Scientist: The target is the YHS domain-containing protein from a Verrucomicrobiales bacterium.

Target sequence: MLPFLLTIYDSFGESFLAMRFSLMLSGLAFSVCFALAQEQKLCPLMIEDEIDSEEYVEYKGKKIFMCCGSCVKKFKKDPDYYVKLTSNLLPQIDKSLLENKVELIGQKFCMVYEDRIISPKSYAHEYNGKKYYFWSTTAVRKFKAKPEFYIERAKKNSNIKKLALKK

Starting minibinder: NEEVERLKIQIAIAEFQIRIAEETIRDLERMIRNARQNGESEERIRHLEMLYRLAQVMKAMTEARLAKLKKKLRHEFE

The two are predicted to dock like this:
């Protein structure tokens, strides 16, 4: 920081430039991350989103990264389930760390936000005798407004976004 | 909620920093033109060009951070 500002300041005594670069720098997060062969790339809850180094949870001595604080909060409600379901996205988690007693449910993704993983503890709503799971109360409300639309959409989309998740 | 308010503040800061970067880039463009027109030293001109490129890089990094912050904010309402 200081040597960088001195270089700008010594640049013909133009202190307004030093001030401007200081303001530009002050909000940036500088993190040095040495990537090894097992580096996580994607959020295990919002599986199309890249991780953020500032958003993580400790799980059995490992850091599991997420894309946002919303995912951190939801992960904490059912960590063993999410890790087991998305372990193929988590190279730092080997099979010995998975909880054997966790049983995966048939529905993997929210009916409304189809890139979002749900768990048995996620919001649920019954429609025509079938239980559906949702990312949020917002998702439940959207589903209730046009349930057949979301059900038919889910049937059409099932063949494209099958990640290598555990069955 | 607290996360939403925190994100709004960080977004406002990033937007301000982008405005600062844009002003700095414009000022440096003007300074480089004036330095060349006035026959200032090649050392001075190279230094100004380095600062110009640095401001462009910092603007781009802040724009990427702003996009990420806006996505995080959107996620809080979904």
């Amino acid at each position: 920081m200081l040597p960088f500002l001195l270089t700008i300041y010594d640049s013909f005594g133009e202190s307004f430039l030093a001030m401007r670069f200081s303001l530009m720098l002050s909000g940036l997060a500088f993190s040095v991350c040495f990537a090894l062969a097992q580096e996580q790339k994607l959020c295990p809850l919002m599986i199309e989103d890249e991780i953020d180094s500032e958003e993580y949870v400790e799980y059995k001595g490992k850091k599991i990264f997420m894309c946002c604080g919303s995912c951190v909060k939801k992960f904490k409600k059912d960590p063993d389930y999410y890790v087991k379901l998305t372990s193929n996205l988590l190279p730092q988690i080997d099979k010995s760390l998975l909880e054997n007693k966790v049983e995966l449910i048939g529905q993997k993704f929210c009916m409304v936000y189809e890139d979002r993983i749900i768990s048995p503890k996620s919001y649920a709503h019954e429609y025509n005798g079938k239980k559906y799971y949702f990312w949020s109360t917002t998702a439940v409300r959207k589903f209730k407004a046009k349930p057949e639309f979301y059900i038919e959409r889910a049937k059409k989309n099932s063949n494209i976004k099958k990640l290598a998740l555990k069955k | 909620n607290e996360e939403v308010e925190r994100l709004k503040i960080q977004i406002a800061i990033a937007e301000f920093q982008i405005r600062i970067a844009e002003e700095t880039i414009r000022d440096l463009e003007r300074m480089i033109r004036n330095a060349r027109q006035n026959g200032e030293s090649e050392e001075r001109i190279r230094h100004l060009e380095m600062l110009y490129r640095l401001a462009q890089v910092m603007k781009a990094m802040t724009e990427a951070r702003l996009a990420k912050l806006k996505k995080k904010l959107r996620h809080e309402f979904e």

Nothing here is measured: all structures and effects on binding are a model's predictions.

What happens when the binder changes isoleucine 20 to glutamate, arginine 44 to lysine, threonine 62 to valine and phenylalanine 77 to leucine?

Colleague: Computed binding goes down, so the starting design remains the incumbent. Originally, Ile20 rests against target Arg20, while Arg44 meets target Phe12 and forms a salt bridge with Glu14. The other two hardly reach the target. The mutant cannot be placed reliably, and no single mutation can be blamed.

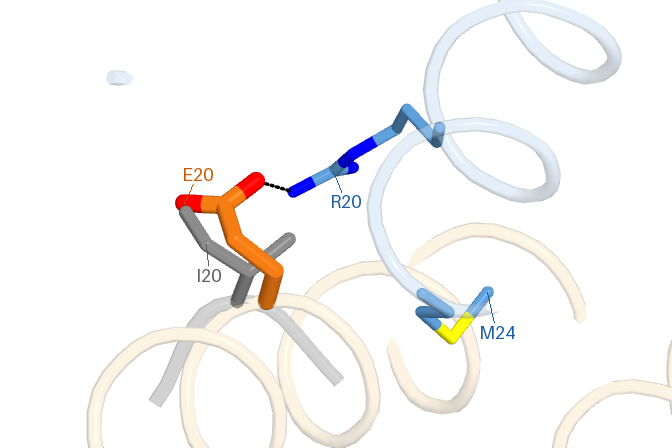
Binder isoleucine 20 to glutamate near target Arg20 and Met24, with the old side chain gray, the new one orange and target residues blue. These views use one predicted model apiece and draw its polar contacts as dashes; some don't hold up in repeat predictions, and the text doesn't count them.

Scientist: What about alanine 55 to leucine with glutamate 78 to aspartate?

Colleague: This mutant scores below the incumbent and is dropped. Ala55 sits against target Phe21, and the terminal Glu78 engages target Tyr113, Arg116 and Ser136. Leucine might crowd Phe21, but without a dependable modelled complex that is a guess.

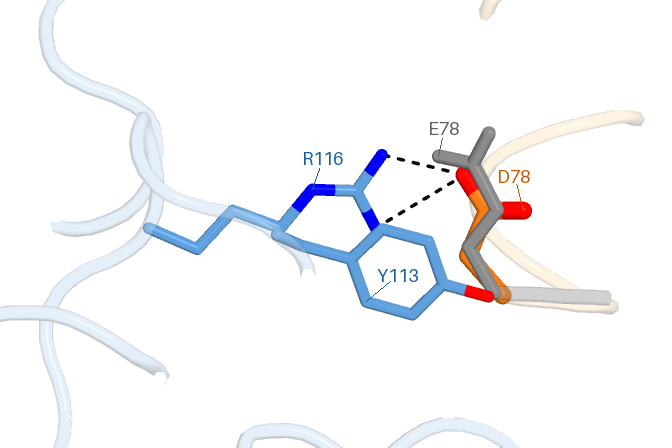
Binder glutamate 78 to aspartate, with target Tyr113 and Arg116.

Scientist: And histidine 47 to tyrosine?

Colleague: It is predicted to be tolerated, with no gain, so histidine stays. This second-helix position merely trades a glancing contact with target Ser11 for one with Thr7.

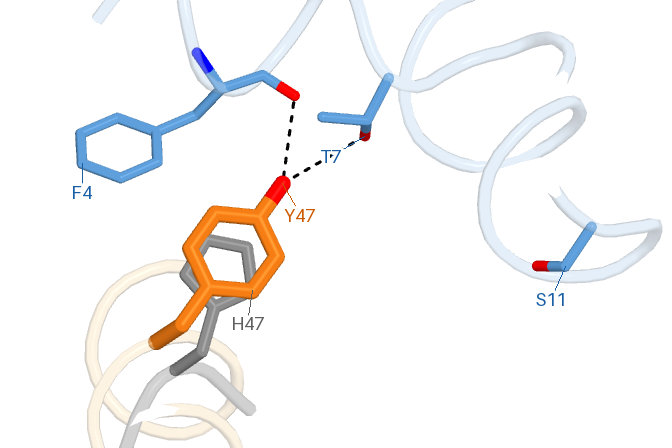
Binder histidine 47 to tyrosine, with target Phe4, Thr7 and Ser11.

Scientist: On the first helix, how does glutamate 23 to threonine fare?

Colleague: Computed binding is about level, and the incumbent holds. Glu23 lies against target Arg20, which the shorter threonine only grazes, while binder Met31 picks up target Leu17. The changes may offset each other.

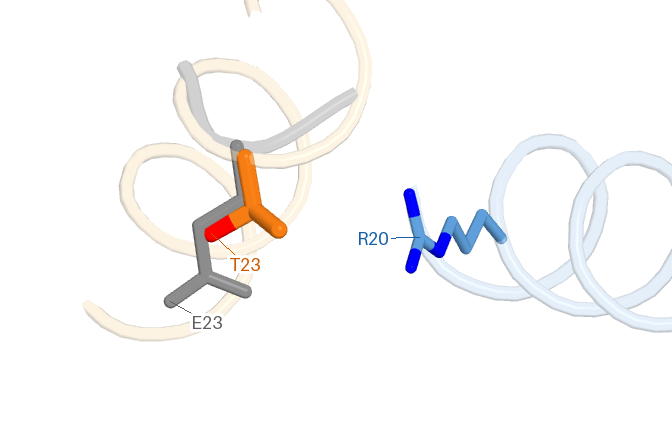
Binder glutamate 23 to threonine, beside target Arg20.

Scientist: What does glutamine 10 to lysine do?

Colleague: Computed binding goes up, making this the incumbent. Gln10 has no lasting partner, whereas lysine forms a salt bridge with target Glu54. Nearby, binder Arg6 gains target Glu55 and binder Glu3 gains target Gly69. Binder Thr24 loses its hydrogen bond to target Arg20, and binder Lys72 loses target Glu55 and Cys68. On balance, positive charge seems to suit this acidic loop.

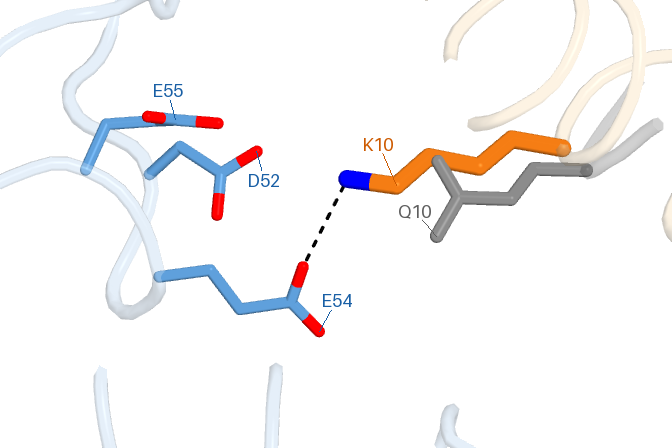
Binder glutamine 10 to lysine, with target Asp52, Glu54 and Glu55.

Scientist: How about arginine 44 to glutamate with histidine 47 to phenylalanine?

Colleague: The modelled interface deteriorates, and neither is kept. The salt bridge from Arg44 to target Glu14 disappears, as does the faint contact between His47 and target Thr7. The charge reversal is the likelier cause, since it swaps attraction to an acid for possible repulsion, but it is not isolated.

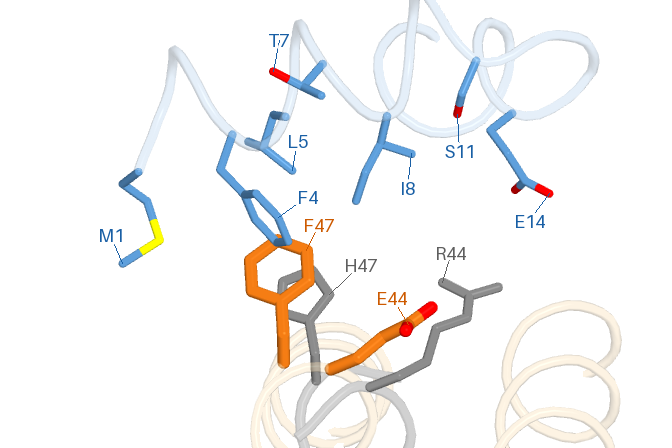
Binder histidine 47 to phenylalanine and arginine 44 to glutamate, with target residues including Thr7, Ser11 and Glu14.

Scientist: And phenylalanine 16 to leucine with lysine 68 to glutamate?

Colleague: The pair is computed to be unfavorable and is discarded. Position 16 stops brushing target Leu23, and position 68 gives up its salt bridge to target Glu50. Elsewhere, binder Ile20 gains target Leu23 while binder Met58 loses target Leu28. An acid near Glu50 may be costly, though the altered packing could also matter.

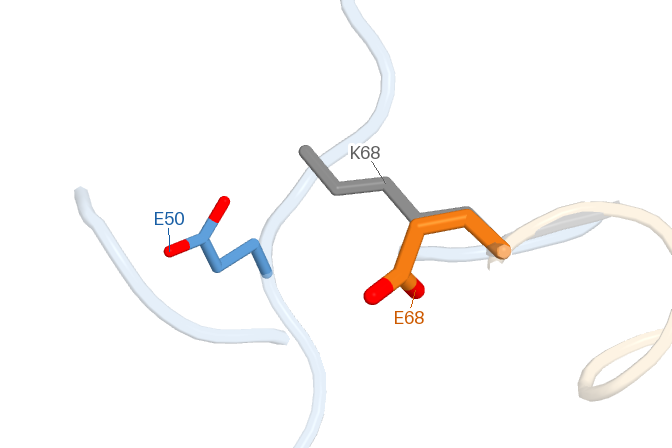
Binder lysine 68 to glutamate, with target Glu50.

Scientist: What comes of glutamate 23 to tryptophan plus leucine 54 to tryptophan?

Colleague: Together they are predicted to be damaging, so the incumbent stands. Trp23 still lies against target Arg20, but where Leu54 fits against target Phe4 and Phe21, Trp54 only skims Phe21. Binder Thr24 also loses its packing with target Arg20, and binder His75 its hydrogen bond to target Asp49. The rings may be too bulky here.

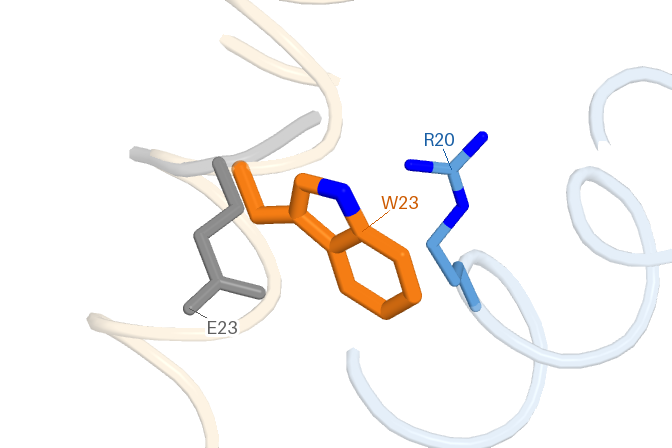
Binder glutamate 23 to tryptophan, beside target Arg20.

Scientist: Take glutamate 29 to glutamine, histidine 47 to tyrosine, lysine 70 to glutamine and histidine 75 to arginine. What happens?

Colleague: The mutant scores alongside the incumbent and is not adopted. The first three new residues make no persistent contact. Arg75 keeps target Met46 and replaces a hydrogen bond to Asp49 with salt bridges to Asp49 and Asp115. It also approaches the positive target Arg116, which may cancel the benefit.

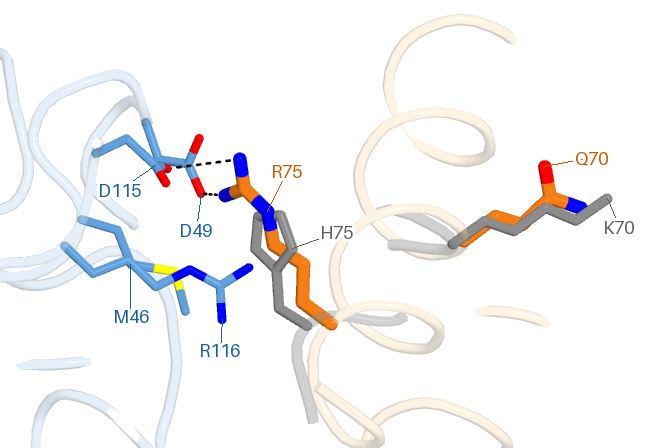
Binder histidine 75 to arginine and lysine 70 to glutamine, with target Met46, Asp49, Asp115 and Arg116.

Scientist: What about methionine 58 to isoleucine with glutamate 78 to aspartate?

Colleague: The modelled interface improves, and both carry forward. Ile58 retains target Phe21, Met24 and Leu25 but not Leu28. Asp78 preserves the glutamate's contacts, adding packing against target Arg116 and a backbone hydrogen bond to Tyr113. Binder Ile20 gains target Met24, and binder Thr24 regains its hydrogen bond to target Arg20. The shorter acid may seat the tail better, which would point to Leu55 as the earlier problem, but neither mutant isolates it.

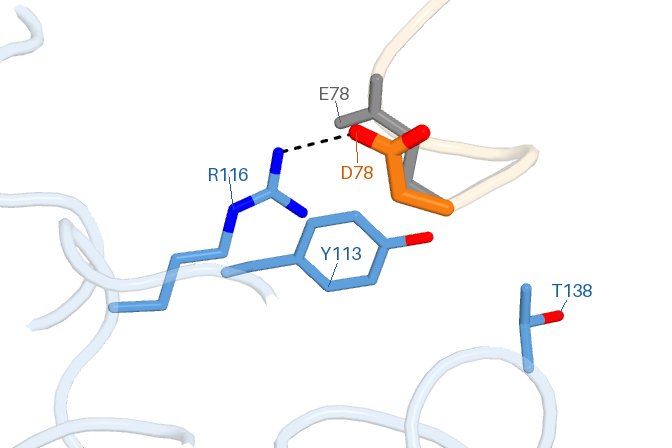
Binder glutamate 78 to aspartate, with target Tyr113, Arg116 and Thr138.

Scientist: And leucine 51 to methionine with arginine 65 to tyrosine?

Colleague: Computed binding goes down sharply, and both are rejected. In the incumbent, Leu51 leans on target Phe21 and Arg65 has no regular partner. The mutant's placement is too uncertain for contacts to explain the drop.

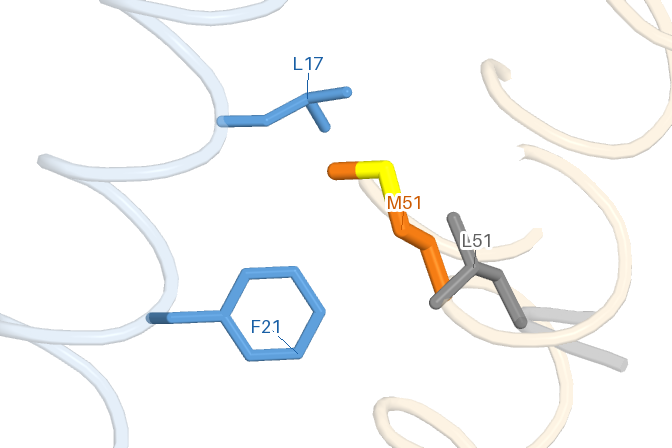
Binder leucine 51 to methionine, with target Leu17 and Phe21.

Scientist: What does aspartate 27 to methionine do alone?

Colleague: It scores far below the incumbent, so aspartate stays. The salt bridge to target Arg20 vanishes, and the uncharged methionine finds no replacement. Binder Thr24 also loses target Phe21 and Met24, and binder Gln17 its hydrogen bond to the target's Ser26 backbone. That suggests the charge pair helps position the first helix.

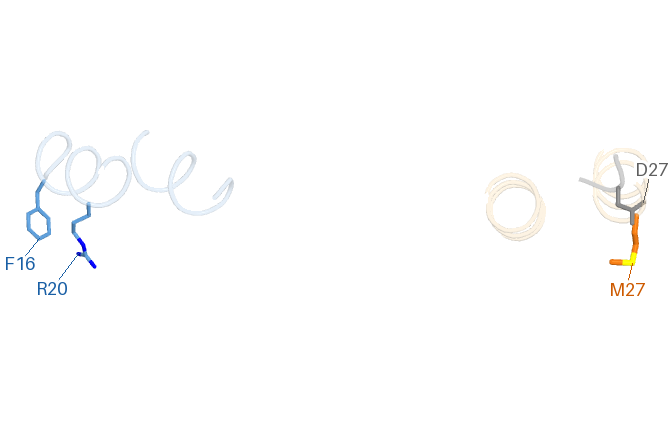
Binder aspartate 27 to methionine, with target Phe16 and Arg20.

Scientist: How do isoleucine 13 to phenylalanine and glutamate 76 to valine fare?

Colleague: The combination is predicted to be advantageous and becomes the incumbent. Unlike isoleucine, Phe13 settles against target Ser26, and binder Gln17 adds a hydrogen bond to the target's Met24 backbone. Val76 forfeits the glutamate's hydrogen bond to target Ser70. The first-helix gains plausibly outweigh that loss, though the credit cannot be divided.

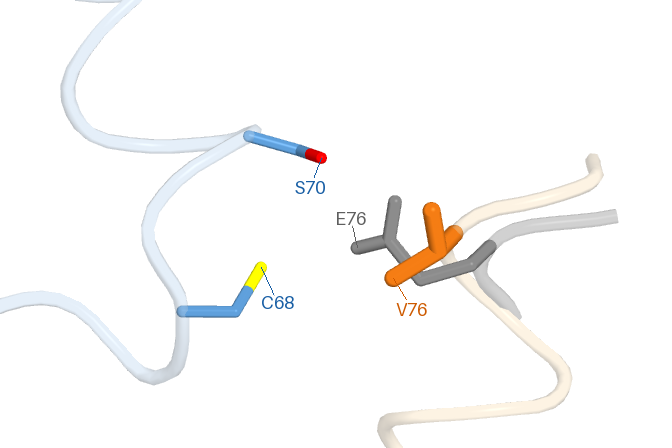
Binder glutamate 76 to valine, with target Cys68 and Ser70.

Scientist: What about glutamate 3 to aspartate with histidine 75 to valine?

Colleague: Computed binding hardly moves, and neither is retained. Asp3 exchanges contacts with target Gly69 and Ser70 for a salt bridge to Lys73. Val75 keeps target Met46 and Arg116 and adds Trp135. Binder Lys71 and Lys72 gain target Asp115 and Cys68, respectively, so extra contacts need not improve a prediction.

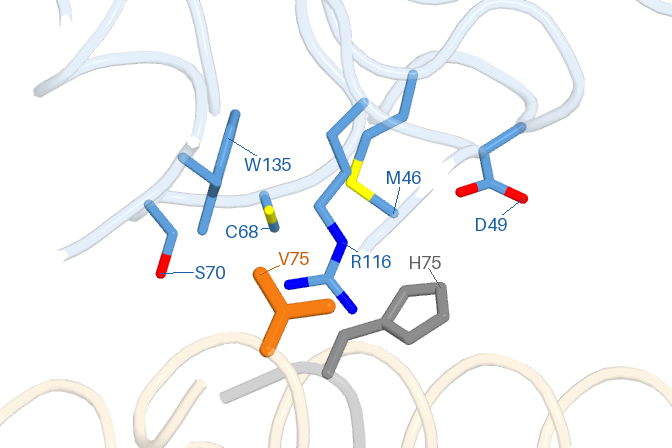
Binder histidine 75 to valine, with target residues including Met46, Arg116 and Trp135.

Scientist: And isoleucine 20 to valine, lysine 68 to leucine, lysine 71 to arginine and histidine 75 to threonine?

Colleague: This set is computed to be favorable, and all four join the incumbent. Val20 keeps target Arg20 and Met24, while Thr75 keeps target Arg116 but loses Met46. Arg71 maintains the salt bridge to target Asp49, lies against it and also pairs with Asp115, despite nearing Arg116. Its broad charged group may suit the two acids, although its effect is not isolated. Leu68 surrenders the bridge to target Glu50, so that bridge appears dispensable here.

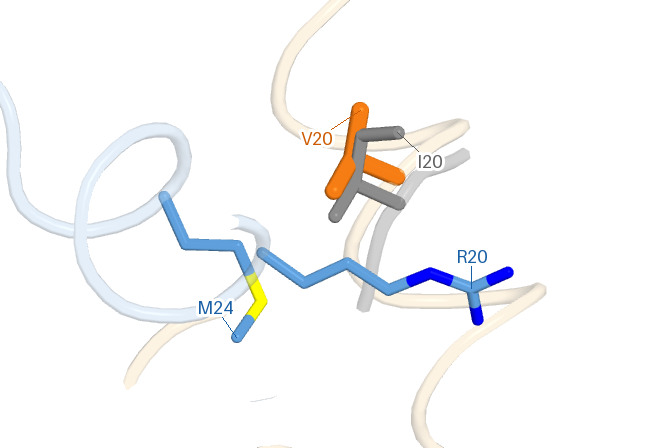
Binder isoleucine 20 to valine, with target Arg20 and Met24.

Scientist: What happens with leucine 28 to phenylalanine?

Colleague: The modelled interface deteriorates severely, so leucine is kept. Binder Leu28 rests on target Leu17, whereas the ring meets target Phe21 instead. Binder Thr24 loses Phe21, binder Gln17 loses the target's Met24 backbone, and binder Arg44 loses its bridge to target Glu14. The larger side chain probably disturbs how both helices sit.

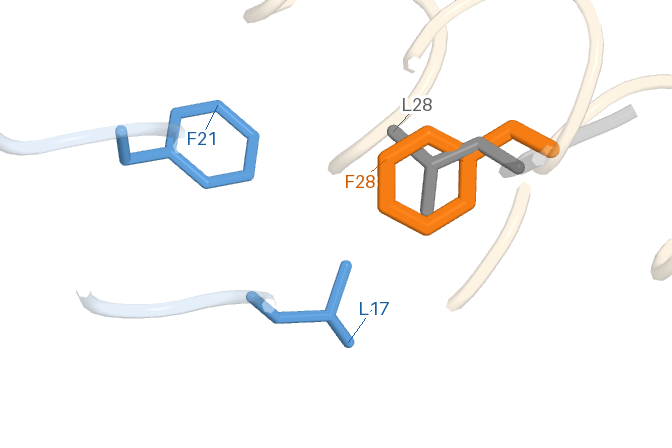
Binder leucine 28 to phenylalanine, with target Leu17 and Phe21.

Scientist: And methionine 61 to phenylalanine?

Colleague: That is predicted to be tolerated, without displacing the incumbent. Met61 only brushes target Val32, while the ring lies against target Leu28. This spot seems to have room for bulk but offers little reward.

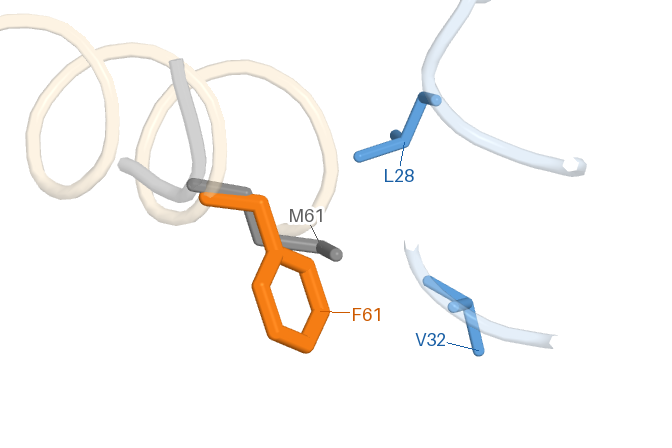
Binder methionine 61 to phenylalanine, with target Leu28 and Val32.

Scientist: How about arginine 71 to histidine with threonine 75 to glutamate?

Colleague: Computed binding goes down steeply, and the mutant is set aside. His71 lacks the salt bridges to target Asp49 and Asp115. Glu75 shifts from target Arg116 to Met46 and brings negative charge beside those same acids, so repulsion probably replaces attraction. Binder Glu3 also loses its hydrogen bond to target Ser70 and nears Glu55, while binder Gln17 loses the target's Met24 backbone.

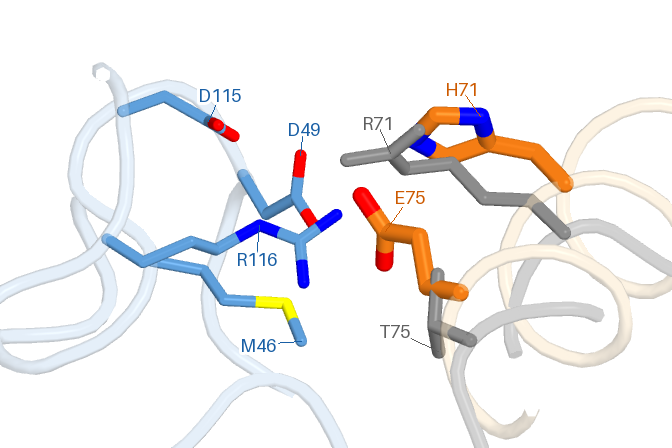
Binder threonine 75 to glutamate and arginine 71 to histidine, with target Met46, Asp49, Asp115 and Arg116.

Scientist: Which design comes out best overall?

Colleague: The incumbent carrying Lys10, Phe13, Val20, Ile58, Leu68, Arg71, Thr75, Val76 and Asp78. It scores far above the start, and its interface is predicted with confidence.

Final sequence: NEEVERLKIKIAFAEFQIRVAEETIRDLERMIRNARQNGESEERIRHLEMLYRLAQVIKAMTEARLALLKRKLRTVFD

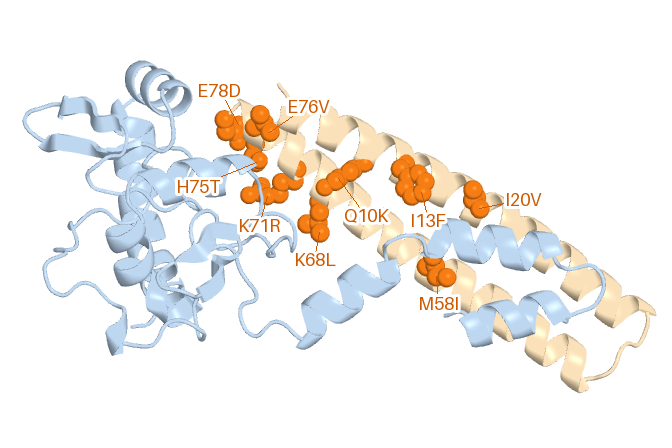
The final complex, with the target pale blue, the binder pale orange and side chains that differ from the start as orange spheres.

Scientist: What does this target want from a binder?

Colleague: The predictions favor modestly sized, mostly nonpolar side chains against the target helix bearing Leu17, Phe21 and Met24. Binder Val20, Ala21, Thr24, Leu28, Leu51, Leu54, Ala55 and Ile58 supply them. Beside these, Gln17 hydrogen-bonds to the target backbone and Phe13 covers target Ser26.

Around that core, they favor complementary charges: binder Asp27 for target Arg20, Lys10 for target Glu54, Arg6 for target Glu55, Arg44 for target Glu14, Arg71 for target Asp49 and Asp115, and Asp78 for target Arg116. Single mutations give the clearest support to binder Lys10, Asp27 and Leu28.

They argue against removing the binder's acid at 27 or putting phenylalanine at 28. Less certainly, because these mutations come in groups, they disfavor extra bulk at 54 and 55, methionine at 51 with tyrosine at 65, and acids at 20, 44, 68 or 75.